# Redesigning an antibody against a DUF2442 protein, change by change

The target, a bacterial DUF2442 domain-containing protein: MLRGQLPTSALAKSVAFDDSMMHVTLIDGRVISVPILWFPLLRDATSEQRKKYEIGGGGISLHWEDIDEDISVAGLMAGADMNSL

The starting antibody Fv: VH: DVQLQESGPSLVKPSQTLSLTCSVTGDSVTSFRWSWIRKFPGNRLEYMGYVSFKGSAYYNPSLKSRISITRDTSKNQYYLDLNSVTTEDTATYYCANRPLFYWGQGTLVTVSA VL: DIVLTQSPATLSVTPGNSVSLSCRASQSISDYLHWYQQKSHESPRLLIKAASFLASGIPSRFSGSGSGTDFTLSINSVETEDFGMYFCQQRKSKTKTFGGGTKLEIK

Computed backbone of the complex, before any changes:
Amino acid sequence: MLRGQLPTSALAKSVAFDDSMMHVTLIDGRVISVPILWFPLLRDATSEQRKKYEIGGGGISLHWEDIDEDISVAGLMAGADMNSL
Amino acid sequence: DVQLQESGPSLVKPSQTLSLTCSVTGDSVTSFRWSWIRKFPGNRLEYMGYVSFKGSAYYNPSLKSRISITRDTSKNQYYLDLNSVTTEDTATYYCANRPLFYWGQGTLVTVSA
Amino acid sequence: DIVLTQSPATLSVTPGNSVSLSCRASQSISDYLHWYQQKSHESPRLLIKAASFLASGIPSRFSGSGSGTDFTLSINSVETEDFGMYFCQQRKSKTKTFGGGTKLEIK
């Protein structure tokens, strides 16, 4: 890491859901919240399926094997999240 | 930024194996599941398959007996091997991440005698 | 297999006019449909996710609608940079099949 400056990094630590939103907690403590509706495969998944995710690349990506969904965390930071689709 | 670059031969003879390399820069090949897609003359796109985070693969059933997708994490590359090619396999081949957001520029492979 | 049929195959339009492109699925795919644009000598670019959500950086003149089997991509007031190929893609099955494409060209 460069002295006095850290690269902006969107590295996921965990994922949680409420009724309408997906909340991605980052390693640096920020939380990105996006509508579940953006991800129909997650919208239509069971609570148990939503919990079964893998984190790739040390936090760069999220993957749900059972529902075949992939999400780019950098894409969520950009506010459009089309990296998973 | 993640960048993808396809490389390999532009001409392959029928019955041979088409082998392509995708070089990933700006991120690790373990960052996503990684796909191969091809575009035929006439602009039809076909999803060929992917390699997973653990190095196992999924293949389009139409290609299942002929296709192999593998990776080498030490070189930060993943690969397509397509066996027993015919002229019907002439296409532009793209590597892409599984969400199909990061794409290579594509490489044309012609299968002809 | 889920087959996506795009129509028309070619659509000629004068810049400034609006167009609609059709994608029909052989079975219901709910809203599990994406739209891509591919210009000459470029890689595909995502336009619309989940039938109706605009991708990041895509101009608001693009919109998508539909559910089930019938889907529409609309471009309000076509600009010269919009000419190229447009593909729909279903995401219901693990093999993410694409439609045959619509070529948008200058009239």

The site combines an acidic patch (E65, D68, D70), strand residues including E54, I60, S61 and H63, a helical stretch from L37 to D44, and the tail from D81 to L85. Initially, VH covers the strands, VL meets the helical stretch, and both reach the acidic patch and the tail.

Antibody residues carry VH or VL and are numbered sequentially along each chain; residues without a prefix are the target's. All structures and effects here come from computer prediction, and none has been confirmed by experiment.

## Design 1: VL D31Y

The VL D31Y variant is predicted to bind more weakly than the starting design. In CDR-L1, VL D31 rests against P40 and forms a salt bridge with R43. Tyrosine only grazes R43, and VL A50 also slips off P40. Losing the charge pair is the likely cost, so the aspartate stays.

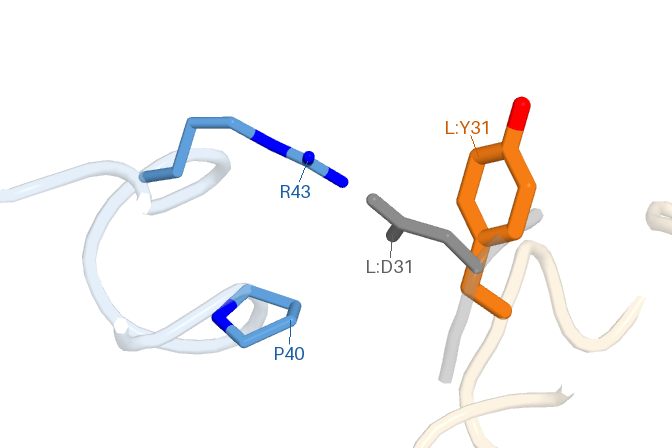
VL D31Y beside P40 and R43, with the old side chain gray, the new one orange and target residues blue. Each close-up shows one of several predicted models, with close polar atoms joined by dashes; the text follows the consensus of the predictions, so the two can differ.

## Design 2: VH L100V

With VH L100V, the antibody appears in the prediction to bind just as tightly. Neither side chain makes steady contact from this CDR-H3 position, which may be why shortening it matters little. The starting design stays in place.

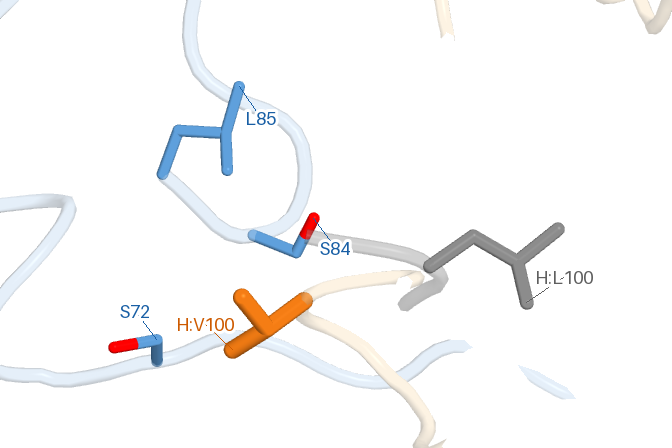
VH L100V with S72, S84 and L85.

## Design 3: VH F53L

With VH F53L, predicted binding goes up. The CDR-H2 phenylalanine lies against E54, G56 and H63, and leucine keeps E54 and H63. Nearby, the backbone of VH S31 gains a hydrogen bond to H63, and VH F32 settles against that histidine. The smaller side chain may let CDR-H1 sit better on the strand. This becomes the best design so far.

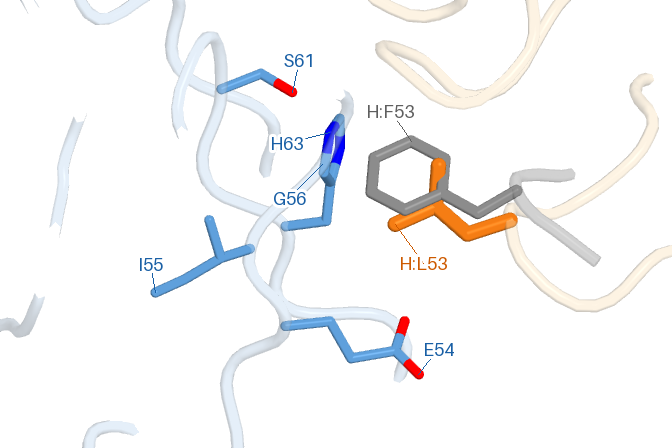
VH F53L with E54, G56 and H63.

## Design 4: VH R33H+F101Y, VL F53I+K96R

For this variant, binding is expected to fall sharply relative to the best design so far. VH R33, in CDR-H1, forms salt bridges with E65, D68 and D70. Histidine, shorter and mostly neutral, only touches H63 and hydrogen-bonds to E65. VL I53 gives up the phenylalanine's contact with M82, while VL R96 still pairs with D68 and VH Y101 remains peripheral. The lost arginine is the main suspect, though it is not tested alone. None of the changes is kept.

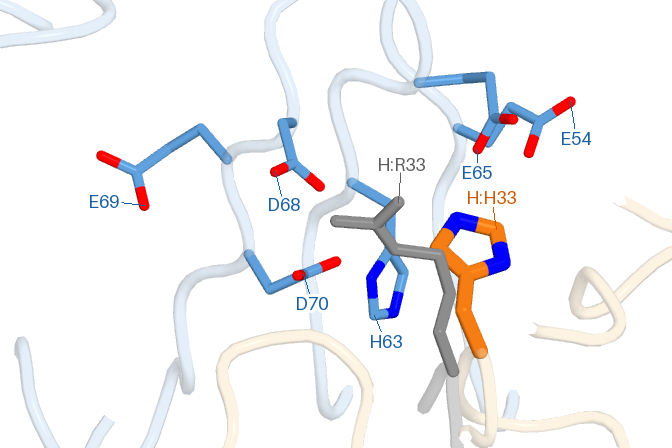
VH R33H with H63, E65, D68 and D70.

## Design 5: VH P99M, VL D31F+K96N

This variant is predicted to bind worse and is set aside. VH M99 touches D70 as proline does. VL F31 lies against P40 and R43 but cannot form a salt bridge, and neutral VL N96 loses the lysine's pairing with D68. As in design 1, removing complementary charge is a plausible cause.

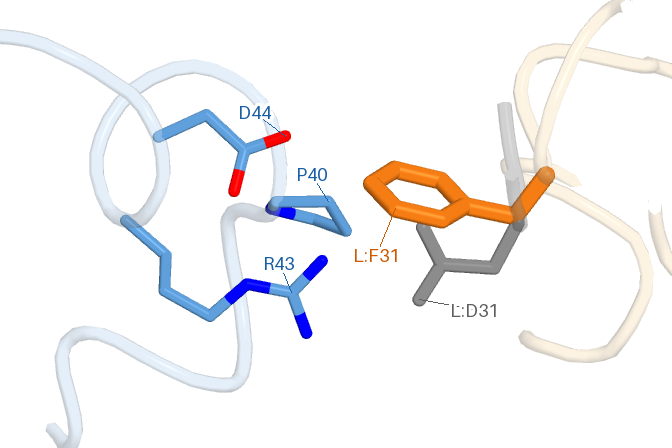
VL D31F with P40, R43 and D44.

## Design 6: VH T30I+S31D+R33F+S52F

This variant is expected to bind far more weakly than the best design so far. VH F33 leans on H63 and D70, with no charge to offer the acidic patch, and VH F52 adds bulk against E54, H63 and E65. The pose shifts: VH I30 loses the backbone hydrogen bond to G57, and VH D31 meets G57 instead of S61 and H63. Aromatic contact seems a poor substitute for the old polar network, and design 3 stands.

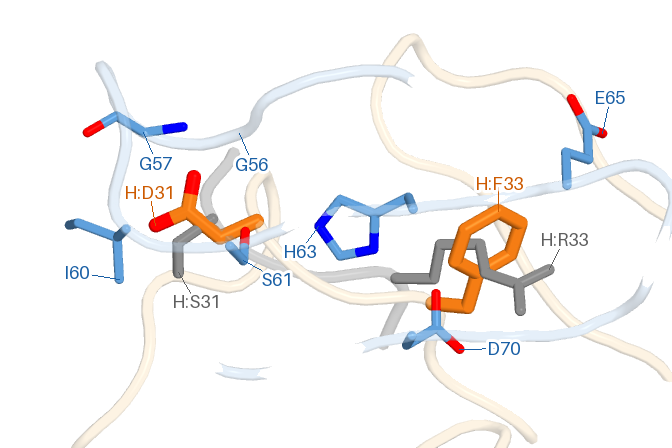
VH S31D+R33F with G57, S61, H63, E65 and D70.

## Design 7: VH L53K, VL S30G+D31R+L54F

With these changes, the modelled antibody appears to bind much less tightly, so they are dropped. No reliable pose emerges, leaving no new contacts to read. VL R31 could repel R43, the aspartate's former partner, and VH K53 puts a charge where leucine packs against E54 and H63, but both explanations are guesses.

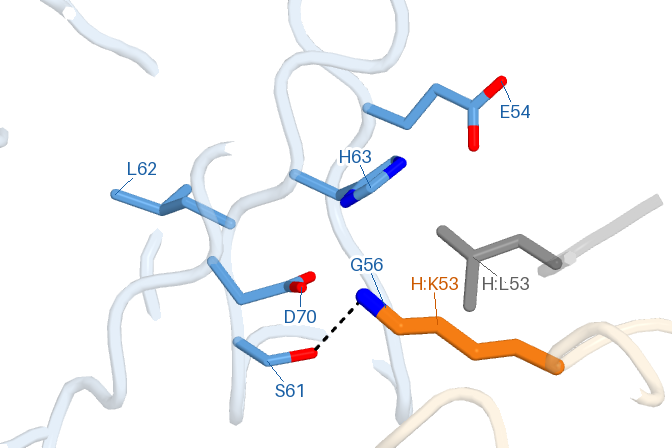
VH L53K with E54, G56 and H63.

## Design 8: VH S31D+R98N, VL L54F

Here, predicted binding rises. VH D31 keeps the serine's contact with I60 and backbone hydrogen bonds to S61 and H63, and adds contact with G57. In CDR-H3, VH N98 trades arginine's salt bridge to D68 for hydrogen bonds to D68 and D70, while VL K94 gains contact with D68 and the E65 backbone. VL F54, like leucine, only brushes N83.

A shorter, neutral residue may ease crowding among the positive side chains around the acidic patch, though no change is isolated. All three carry forward.

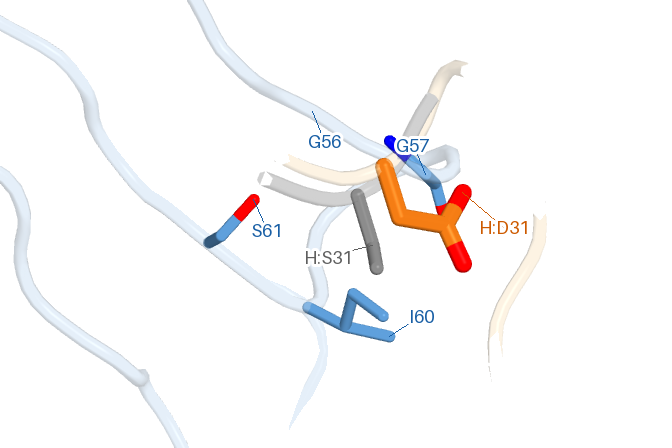
VH S31D with G57, I60 and S61.

## Design 9: VH D27Y+F32L+N98A, VL S56A

Relative to design 8, binding is expected to increase. In CDR-H1, VH Y27 packs against I60 and L85, where aspartate merely skims I60. VH L32 meets L85 instead of S61 and H63. VH P99 also reaches S84 and L85, and VH N97 hydrogen-bonds to the S84 backbone. VH A98 gives up the asparagine's hydrogen bonds, and VL A56 just brushes D81.

The gain probably comes from enclosing the hydrophobic L85 at the target's tail. This is now the best design so far.

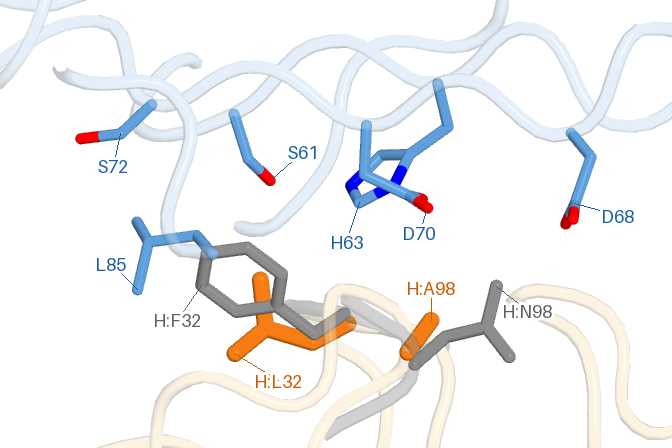
VH F32L+N98A with H63, D68, D70 and L85.

## Design 10: VH D31S+R33Y+L53F, VL A56S

This variant is predicted to bind far worse. VH Y33 reaches E54 and H63 but abandons the salt bridges to D68 and D70. VH F53 spreads over E54, I55, G56 and H63, reversing the change favored in design 3. VH S31 loses contact with G57 and I60, VL S56 touches nothing steadily, and VH Y27 and VH L32 both release L85. The missing charge and the loosened tail could each contribute. Design 9 stands.

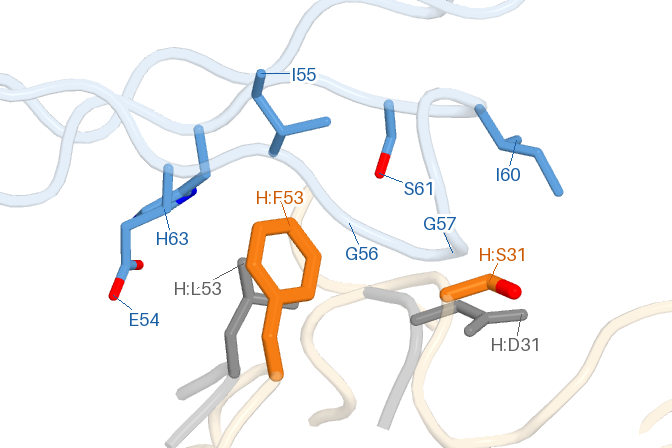
VH L53F+D31S with E54, G56, G57, I60 and H63.

## Design 11: VH R33K+S52G, VL D31E+A50L

This variant is predicted to show much weaker binding and is not kept. Yet the charges survive: VH K33 pairs with E65, D68 and D70, and VL E31 with R43. VL L50 touches P40 as alanine does, and VH G52 loses only a glancing contact. VL E31 does leave P40, VL F53 leaves W38, and VL K94 loses its hold on D68. Shape may matter alongside charge, but the contacts don't fully explain so large a drop.

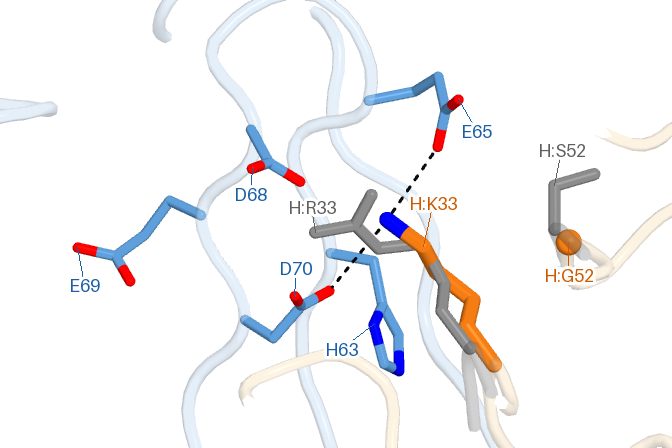
VH R33K+S52G with E65, D68 and D70.

## Design 12: VH D31L+N97K+P99W

With these changes, the modelled antibody appears to bind far less tightly, and no dependable pose is found. In design 9, VH D31 sits against G57 and I60, VH N97 bonds to the S84 backbone, and VH P99 nestles among D70, S84 and L85. Larger side chains may not fit there. The changes are discarded.

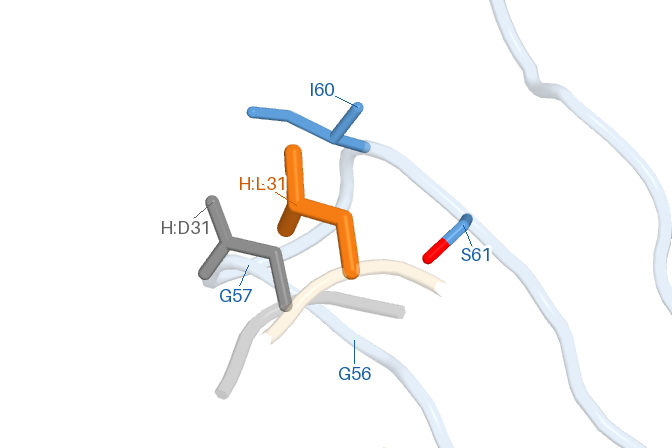
VH D31L with G57, I60 and S61.

## Design 13: VH D31S

With VH D31S alone, predicted binding stays put. Serine loses contact with G57 and I60 but keeps the backbone hydrogen bond to S61, which needs no particular side chain. This suggests that other changes drove the results of designs 8 and 10. The aspartate is retained.

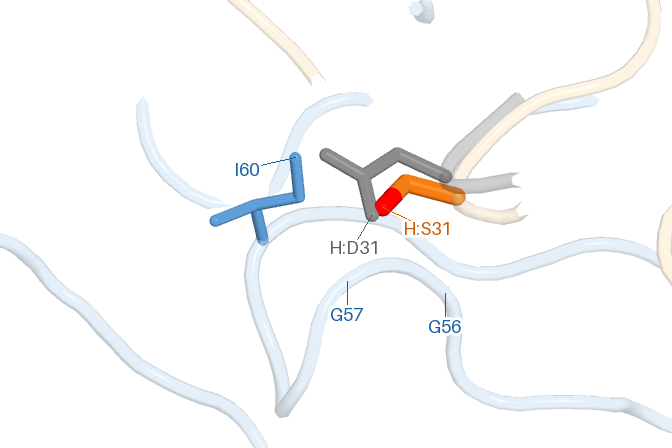
VH D31S with G56, G57 and I60.

## Design 14: VH D31N+Y50W+S52N+P99F

Binding is expected to decrease steeply relative to the best design so far. VH N31 keeps the backbone bond to S61. In CDR-H2, VH W50 loses the tyrosine's hydrogen bond to E65, although VH N52 makes one of its own. VH F99 lies against D70, I71 and S72 instead of reaching S84 and L85, and VH N97 lets go of S84. The larger rings may disturb both the acidic patch and the tail, and design 9 stays.

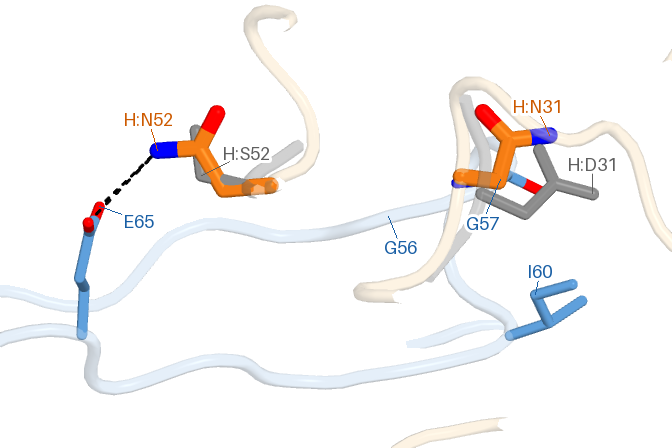
VH D31N+S52N with G57, I60 and E65.

## Design 15: VL A55R

The VL A55R variant is predicted to bind about as well. Neither residue makes steady contact from this CDR-L2 position, so the added charge apparently finds no partner. The change is not adopted.

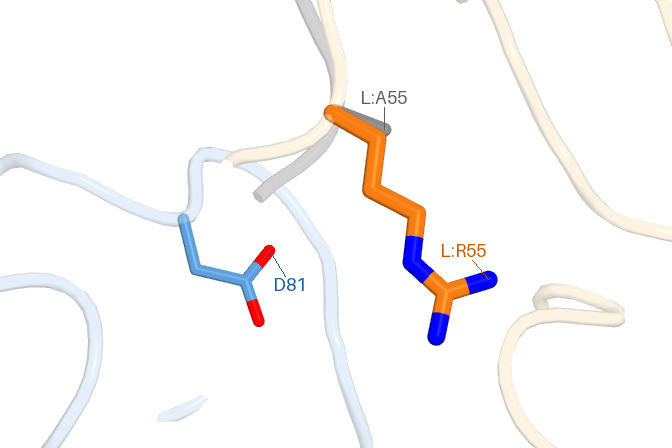
VL A55R with D81.

## Design 16: VH Y50F+A98K, VL Y32F+A55L

This variant is expected to bind far more weakly than design 9. Both phenylalanines keep their packing, but without hydroxyls VH F50 loses its hydrogen bond to E65 and VL F32 its bond to D44. VH K98 gains a salt bridge to D68, while VL K94 loses contact there, perhaps through competition. VL L55 only grazes N83. Lost hydrogen bonds and crowded charges are both plausible causes, and none of the changes is kept.

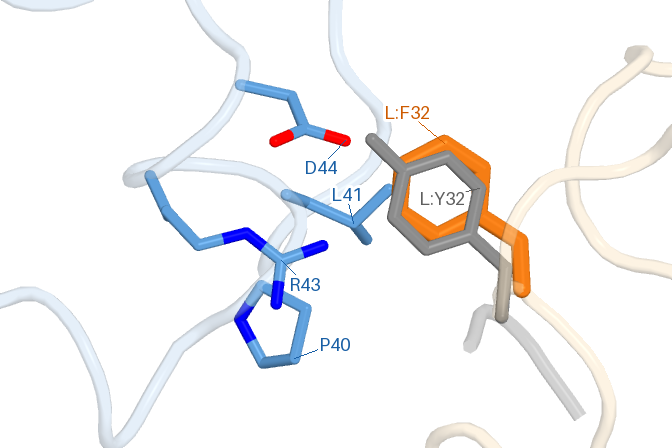
VL Y32F with P40, L41 and D44.

## The final design

The best overall is design 9, which carries VH D27Y+S31D+F32L+F53L+N98A and VL L54F+S56A. It is predicted to bind far better than the start, with a confidently modelled interface.

Its sequence: VH: DVQLQESGPSLVKPSQTLSLTCSVTGYSVTDLRWSWIRKFPGNRLEYMGYVSLKGSAYYNPSLKSRISITRDTSKNQYYLDLNSVTTEDTATYYCANAPLFYWGQGTLVTVSA VL: DIVLTQSPATLSVTPGNSVSLSCRASQSISDYLHWYQQKSHESPRLLIKAASFFAAGIPSRFSGSGSGTDFTLSINSVETEDFGMYFCQQRKSKTKTFGGGTKLEIK

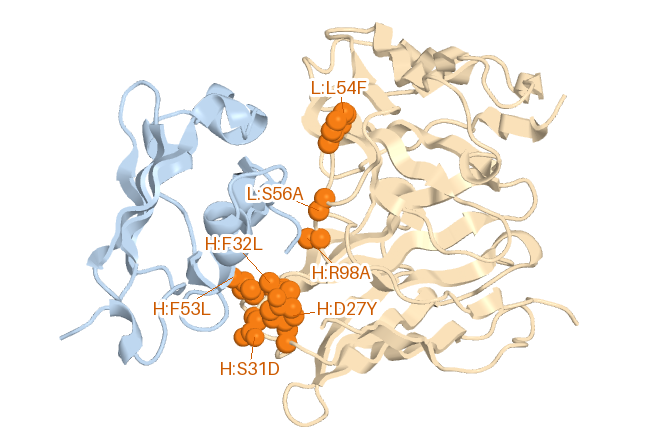
The final complex, with the target pale blue, the antibody pale orange and side chains that differ from the start as orange spheres.

## What this target wants

The predictions favor well-placed positive charge at the acidic patch: VH R33 against D68 and D70, supported by VL K94 and VL K96. Every design replacing VH R33 fares far worse, even with lysine, though always alongside other changes. More charge is not automatically helpful, since the improved designs move to small, neutral residues at VH 98.

At the helical stretch, they favor VL D31 opposite R43 and VL Y32 against P40, L41 and D44. Tyrosine also suits VH 50, where its hydroxyl reaches E65. On the strands, leucine beats phenylalanine at VH 53, while VH 31 accepts serine or aspartate. The tail appears to want a hydrophobic pocket for L85, built from VH Y27, VH L32 and VH P99, with VH N97 holding the S84 backbone.

The predictions argue against aromatics at VL 31 and, less directly, against bulk at VH 99 or removing those tyrosine hydroxyls. They show little to gain from the substitutions tried at VH 100 and VL 55, which sit off the main interface.